# Fitting a minibinder to the strands and helix of a phage protein

The site on this phage protein posed a mixed chemical problem. Its strands and a neighbouring helix displayed tyrosines and an isoleucine among aspartates, lysines and arginines. A binder had to cover the greasy groups while leaving the charged ones either water or a hydrogen-bonding partner.

Target sequence: MFDMLKKLKEYLLKNATINERCKGRIRAYHYDETADTSGPYILITPIIAPQPQTYASDKNLTTEYIYQIDVRSPKYEETKLIQEEIRKTMWDIGFYQQDGIDQYDPEIKIYLDARRYRGNPYTVDELIQI

Starting minibinder, 88 residues: SEELIQKLFEQAYEKKLFLINAEYGKGQYILIAKSLGIEPIDLSKYKNGVFLVSKKTGEVFYVPLDTSFSKNPSDEDLKKVLEVVKSQ

The predicted pose of the binder on its target:
């Protein structure tokens, strides 16, 4: 059974910085309040893929998927460091960064760097190997 | 500095402002404007700096910066943003 989220987590953990800082703290869909927040943590959320922009001219030459990847940390610069390594990693597997937002929760003193990554994982040889 | 960054985000939260980085956040501004039922302003020409966007009205205040907000923003630049936030 192909599990894209498991593969994304595995691939992200191949990055030395992400592994060092976030090993054991990467989850999908929901980061439970009881989960480990003793260091920076990552949440991956699949987003419904948009309609192809070239439909009228080239009939679905590519189907794209969007993943939102949230980095949370008590340190602003750490969110930027980790998210830049995520961007590099996602680029290598066929995803490009689209948009992002920065937020801060003052009650728990946590910064959020949330970015959306768009691409077609089924055309990347490394990801289609199960 | 970390103190100025924390103060800036705390003040933006208090003033009900989105803090939008011009380097990568312009698409999120468009979504915010649509969710409020307003026509988004064209921000495409701005490549650096910060937009402060009212959560209530969608009004945009642009703060041009000399340094990159996503890398190592100077304290001078952080103070520029903070001054605009406080004035809201």
């Amino acid at each position: 059974m192909f599990d894209m989220l498991k593969k994304l987590k595995e691939y992200l953990l191949k990055n030395a910085t992400i592994n060092e800082r976030c090993k054991g703290r990467i989850r999908a869909y929901h980061y439970d309040e009881t989960a480990d927040t003793s260091g920076p943590y990552i949440l991956i959320t699949p987003i419904i893929a948009p309609q192809p922009q070239t439909y009228a001219s080239d009939k679905n030459l590519t189907t794209e998927y969007i993943y939102q990847i949230d980095v949370r940390s008590p340190k602003y610069e750490e969110t930027k460091l980790i998210q830049e390594e995520i961007r590099k990693t996602m680029w290598d597997i066929g995803f490009y960064q689209q948009d992002g937002i920065d937020q801060y929760d003052p009650e728990i003193k946590i910064y959020l760097d949330a970015r959306r990554y768009r691409g077609n994982p089924y055309t990347v040889d490394e990801l289609i190997q199960i | 500095s970390e103190e100025l960054i924390q103060k800036l985000f705390e003040q933006a939260y208090e003033k009900k402002l989105f803090l939008i980085n011009a380097e990568y956040g312009k698409g999120q501004y468009i979504l915010i404007a649509k969710s409020l039922g307003i026509e988004p302003i064209d921000l495409s020409k701005y490549k650096n700096g910060v937009f402060l966007v009212s959560k209530k009205t969608g009004e945009v205040f642009y703060v041009p910066l000399d340094t990159s907000f996503s890398k190592n923003p100077s304290d001078e630049d952080l103070k520029k943003v903070l001054e605009v936030v406080k004035s809201q």

All structures and binding outcomes here were computed from predicted complexes, not measured.

In the starting model, the binder's first helix lay across target Y76, D102, Y104, P106 and Y111. Binder Y24 and F69 reached the target from loops, and binder Q28 from the second helix. Each mutant was built on and compared with the working design, meaning the best sequence up to that point.

## 1. Y to N at position 24

Predicted binding with Y to N at position 24 trailed far behind that of the working design. The loop tyrosine had hydrogen-bonded to target K80 and D102, paired its backbone with that of G100, and rested against G100, D102 and R115. With asparagine, the binder could not be placed reliably. An amide can form hydrogen bonds too, but this one probably lacked the ring's reach and surface.

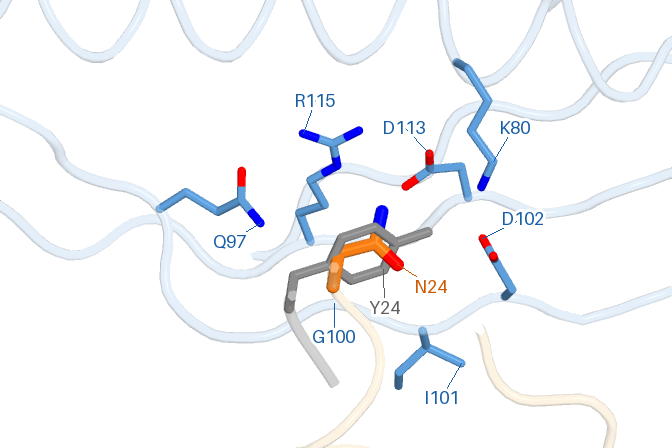
Y to N at binder position 24, with the old side chain gray, the new one orange, and target residues including K80, G100, D102 and R115 blue. These views use one predicted model apiece and draw its polar contacts as dashes; the discussion ignores those that don't recur across predictions.

## 2. E to K at position 2

With E to K at position 2, predicted affinity worsened. The glutamate, in the first helix, had only grazed target Y111, while the lysine brushed target E77 instead. Opposite charges would normally attract, so these faint contacts did not explain the loss.

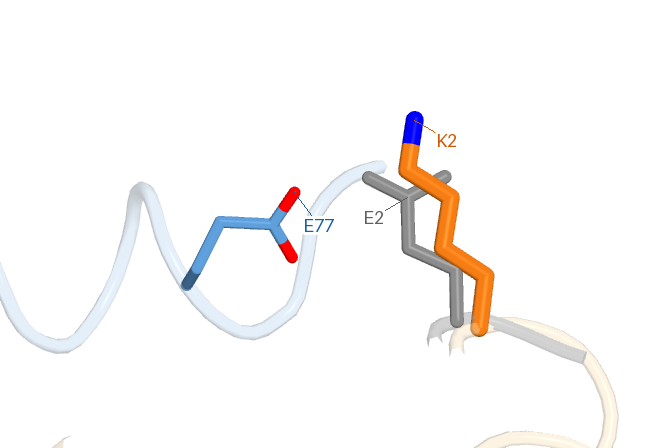
E to K at binder position 2, beside target E77.

## 3. I to A at position 5

The binder was modified by I to A at position 5, and its computed affinity fell sharply. This first-helix isoleucine had nestled against target Y76 and Y111, and the mutant had no dependable bound arrangement. Alanine's lone methyl group was likely too small to fill the space against those rings.

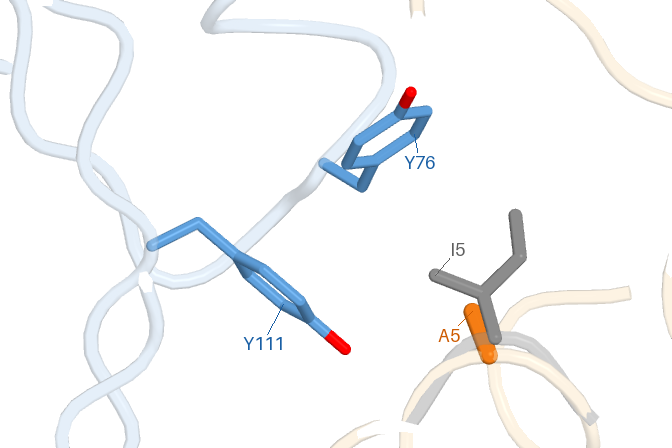
I to A at binder position 5, overlaid on the working design's pose, with target Y76 and Y111.

## 4. F to M at position 18 and G to Y at position 25

The mutant combining F to M at position 18 with G to Y at position 25 lagged far behind the working design in predicted binding. Binder F18, in the first strand, had lightly touched target I101, and binder G25, in the second helix, had skimmed target G100. No convincing complex emerged. A tyrosine may have been too bulky so near the target backbone, but neither substitution was tested alone.

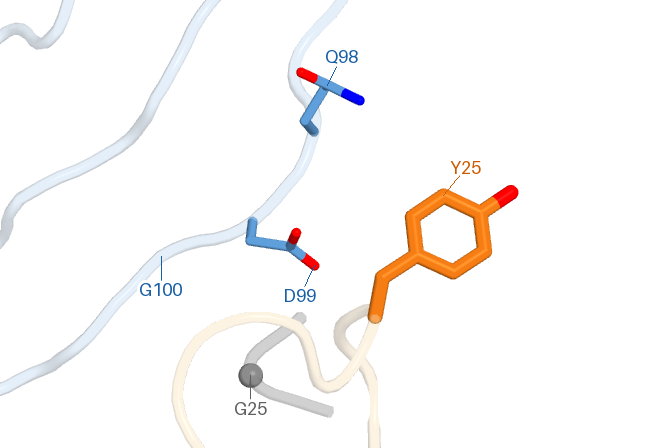
G to Y at binder position 25, overlaid on the working design's pose, with target Q98, D99 and G100.

## 5. Y to R at position 24 and G to Y at position 25

Next came Y to R at position 24 with G to Y at position 25, and expected affinity worsened greatly. The binder's placement became uncertain. Arginine replaced the ring that had engaged target K80, D102 and R115, and its positive charge may have been unwelcome beside the two basic residues. Crowding from the new tyrosine near target G100 could also have contributed.

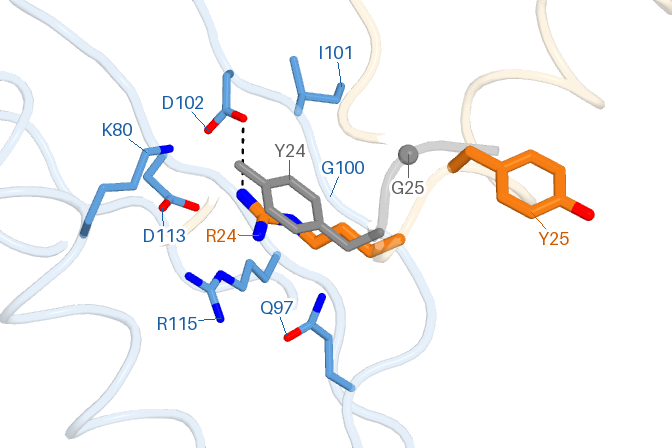
Y to R at binder position 24 and G to Y at position 25, with target residues including K80, G100, D102 and R115.

## 6. Y to L at position 24

Substituting Y to L at position 24 sent predicted affinity steeply down. The model no longer settled on a binding mode. Leucine offered hydrophobic bulk, but no side-chain hydrogen bonds for target K80 or D102. Together with the asparagine result, this suggested that the position needed both a broad ring and a polar tip.

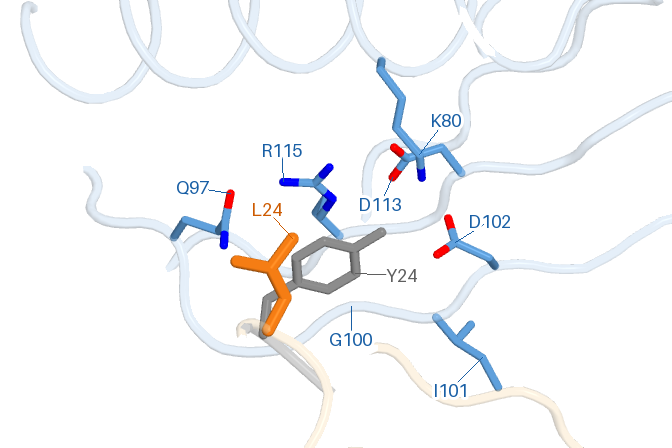
Y to L at binder position 24, overlaid on the working design's pose, with target residues including K80, D102 and R115.

## 7. E to H at position 10 and I to F at position 20

Modelled binding with E to H at position 10 and I to F at position 20 fell far short of the working design's. Binder E10 had leaned from the first helix onto target Y104, whereas binder I20, in the first strand, had no consistent target partner. The mutant could not be docked with confidence. Histidine might have disturbed the Y104 contact, or phenylalanine the binder's own packing, and the pair left this unresolved.

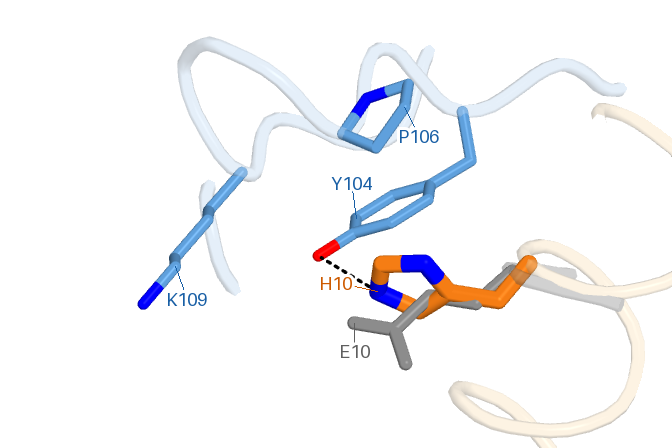
E to H at binder position 10, with target Y104, P106 and K109.

## 8. E to D at position 2 and L to Y at position 19

With E to D at position 2 and L to Y at position 19, predicted affinity was roughly maintained. Aspartate kept the negative charge and the glancing contact with target Y111. In the first strand, tyrosine pressed against target D102, which leucine had hardly reached, and binder P73 came to rest on target Y76. The added contact brought no clear benefit, and neither substitution was carried forward.

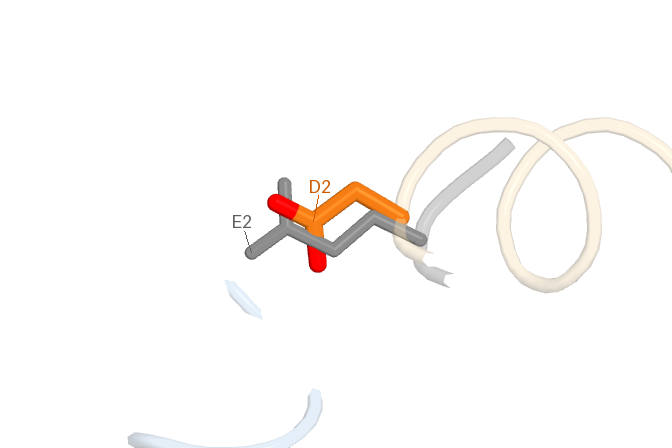
E to D at binder position 2, with no target residue near enough to draw.

## 9. Q to L at position 6

The binder took Q to L at position 6, and its expected affinity dropped heavily. This first-helix glutamine had made a backbone-mediated hydrogen bond with target Y111, and the mutant lacked a trustworthy bound pose. Leucine's side chain can neither donate nor accept a hydrogen bond, so a polar anchor was plausibly lost.

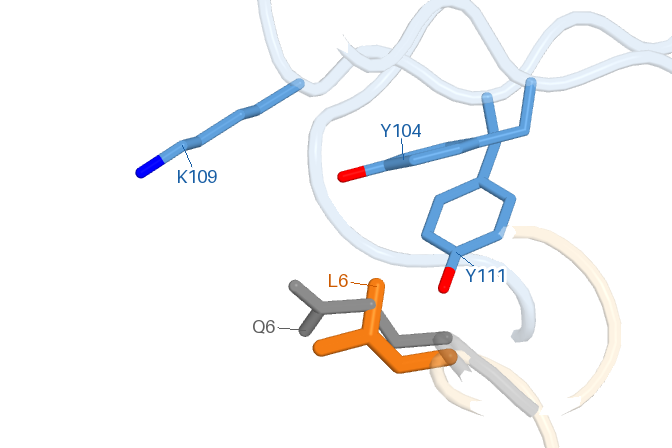
Q to L at binder position 6, with target Y104, K109 and Y111.

## 10. Y to L at position 13

Predicted binding with Y to L at position 13 was far weaker than the working design's. The tyrosine, on the first helix, had covered target P106, and with leucine the complex was poorly defined. Aromatic faces interact well with proline's ring hydrogens, an arrangement that a branched aliphatic chain probably could not reproduce.

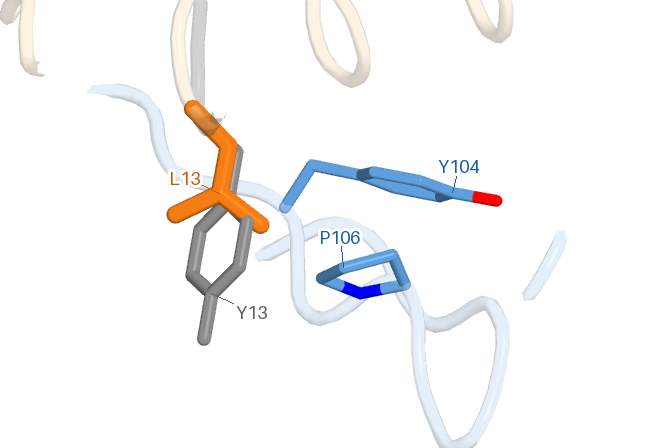
Y to L at binder position 13, overlaid on the working design's pose, with target Y104 and P106.

## 11. Y to D at position 13

For Y to D at position 13, computed affinity worsened severely. Again the binder found no reliable position. Aspartate is short and strongly hydrated, with little surface to offer target P106. Since both a greasy and a charged replacement fared badly, loss of the ring was the simplest inference.

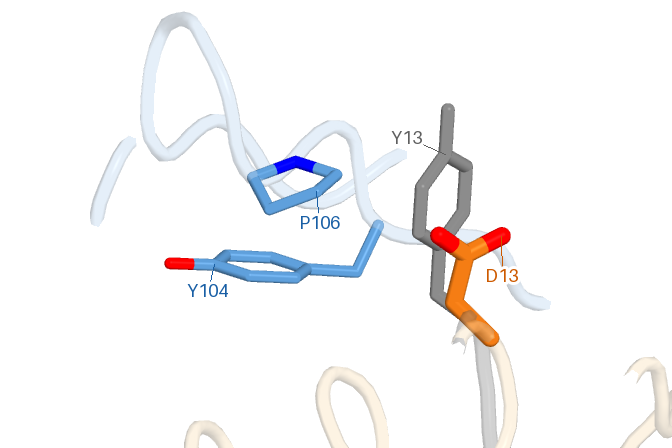
Y to D at binder position 13, overlaid on the working design's pose, with target Y104 and P106.

## 12. E to F at position 10 and Y to E at position 24

Introducing E to F at position 10 and Y to E at position 24 lowered predicted affinity by a wide margin. No credible pose remained to show whether phenylalanine could take over the contact with target Y104. Glutamate at 24 removed the ring and may have repelled target D102. That fitted the other results at this position, although the two effects could not be separated.

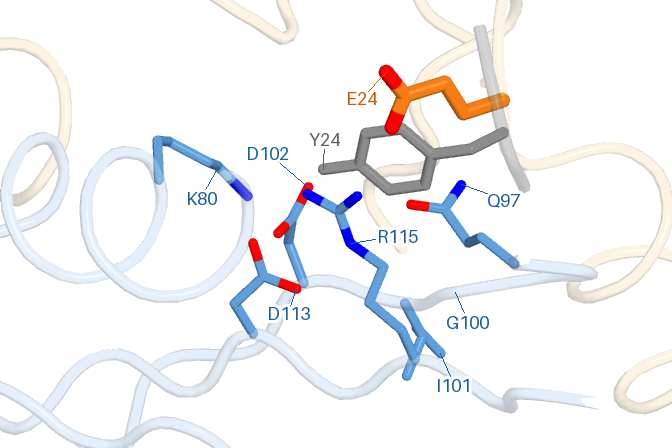
Y to E at binder position 24, overlaid on the working design's pose, with target residues including K80, D102, D113 and R115.

## 13. F to Y at position 9 and F to R at position 69

With F to Y at position 9 and F to R at position 69, modelled binding trailed the working design's badly. Binder F9, in the first helix, had sat among target Y76, D102, Y104 and Y111. Binder F69 had lain against target Y76 and shared a backbone hydrogen bond with it. The mutant's docking was uncertain, perhaps because a hydroxyl was hard to bury at 9, because Y76 lost an aromatic neighbour, or both.

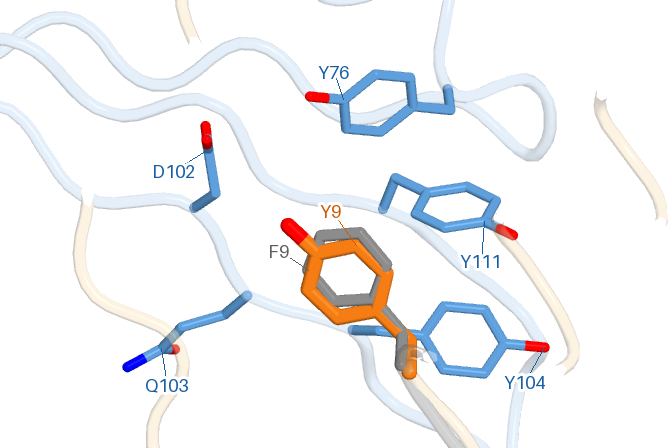
F to Y at binder position 9, with target Y76, D102, Q103, Y104 and Y111.

## 14. F to W at position 9

With F to W at position 9, predicted affinity worsened. Tryptophan retained phenylalanine's partners and also reached target Q103, while binder E10 gained a salt bridge to target K109. Those gains did not account for the decline, though the larger ring may have fitted less comfortably. The starting sequence remained the working design.

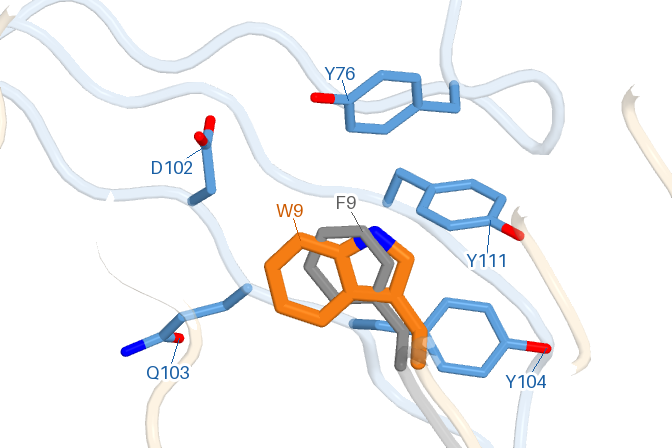
F to W at binder position 9, with target Y76, D102, Q103, Y104 and Y111.

## 15. L to V at position 19

The binder was modified by L to V at position 19, and its predicted affinity rose. Valine, like leucine, made only marginal contact with target D102. Elsewhere, binder E2 came close to the similarly charged target E77, so the contacts offered no explanation. Beta-branched residues suit strands, and valine may have steadied this one. This mutant became the working design.

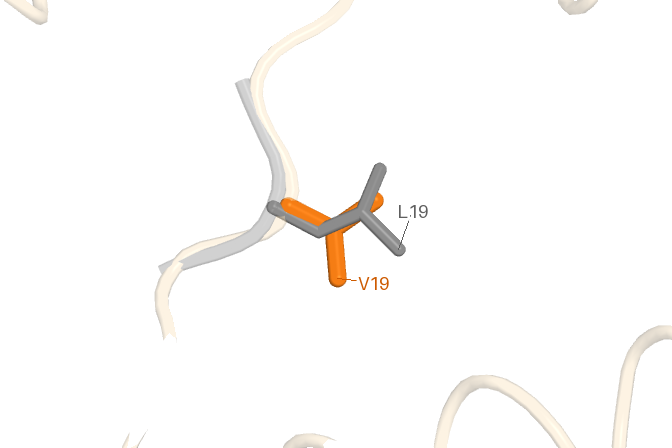
L to V at binder position 19, with no target residue near enough to draw.

## 16. E to R at position 10

Expected binding with E to R at position 10 fell far below that of the new working design. Glutamate had rested on target Y104, and arginine left the binder without a well-defined pose. The reversed charge may have been repelled by nearby target K109, or the longer chain may have fitted poorly. Glutamate stayed.

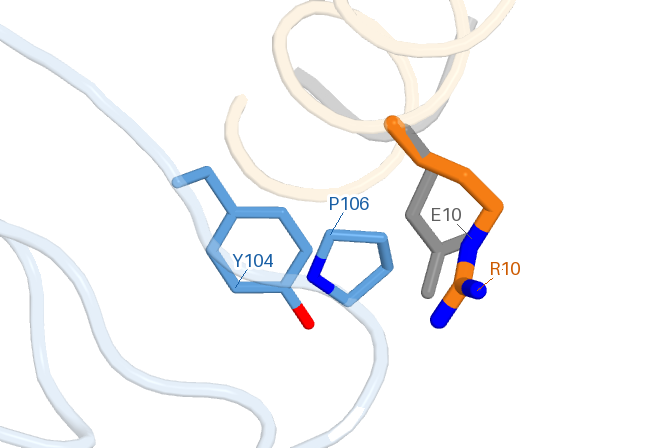
E to R at binder position 10, with target Y104 and P106.

## 17. Q to R at position 28 and K to E at position 47

With Q to R at position 28 and K to E at position 47, predicted affinity improved. Arginine lay against target I101, as glutamine had, despite approaching the positive target R116. Position 47, in a binder loop, had no persistent target contact before or after. Binder F18 now settled onto target I101 and binder S70 onto target K80, while binder E2 no longer sat close to target E77. A subtly better seating may explain the gain, but neither substitution could be credited alone. Both were kept.

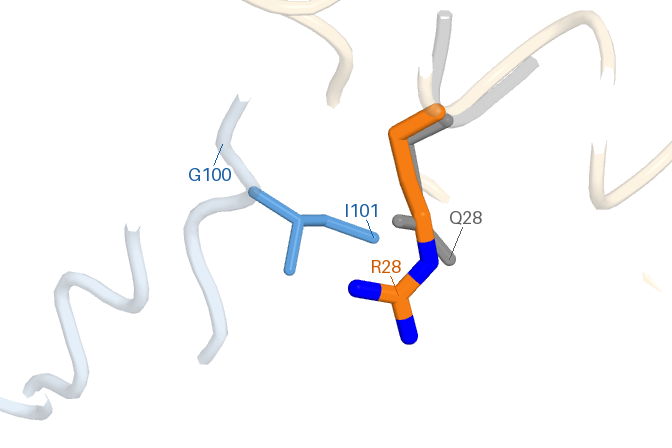
Q to R at binder position 28, with target G100 and I101.

## The resulting design

The best design overall carried L to V at position 19, Q to R at position 28 and K to E at position 47. It was predicted to bind far better than the start, with a confidently modelled interface.

Final sequence: SEELIQKLFEQAYEKKLFVINAEYGKGRYILIAKSLGIEPIDLSKYENGVFLVSKKTGEVFYVPLDTSFSKNPSDEDLKKVLEVVKSQ

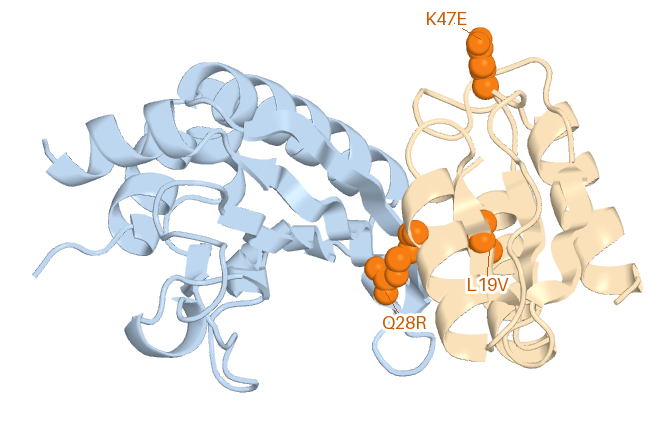
The whole final complex, with the target pale blue, the binder pale orange and the side chains that differ from the start as orange spheres.

## What this target wanted from a binder

Along the binder's first helix, the predictions favored a substantial aliphatic side chain at 5 against target Y76 and Y111, glutamine at 6 by Y104 and Y111, and phenylalanine at 9 among those tyrosines. They also favored glutamate at 10 beside target Y104 and an aromatic ring at 13 over target P106. At binder position 24 they preferred tyrosine to every alternative tried, probably because it combined packing with hydrogen bonds to target K80 and D102.

Around that core, binder F18, I20 and R28 covered target I101, while binder F69 and S70 met target Y76 and K80 respectively, though their individual contributions were not isolated.

The predictions argued against shrinking binder position 5, making 6 greasy, enlarging 9, putting a positive charge at 2 or 10, or removing the rings at 13 and 24. Bulk at 25 was suspect, but appeared only in double mutants. The predicted gains came from keeping the core intact and adjusting its surroundings, with valine at 19 and the pairing of arginine at 28 with glutamate at 47.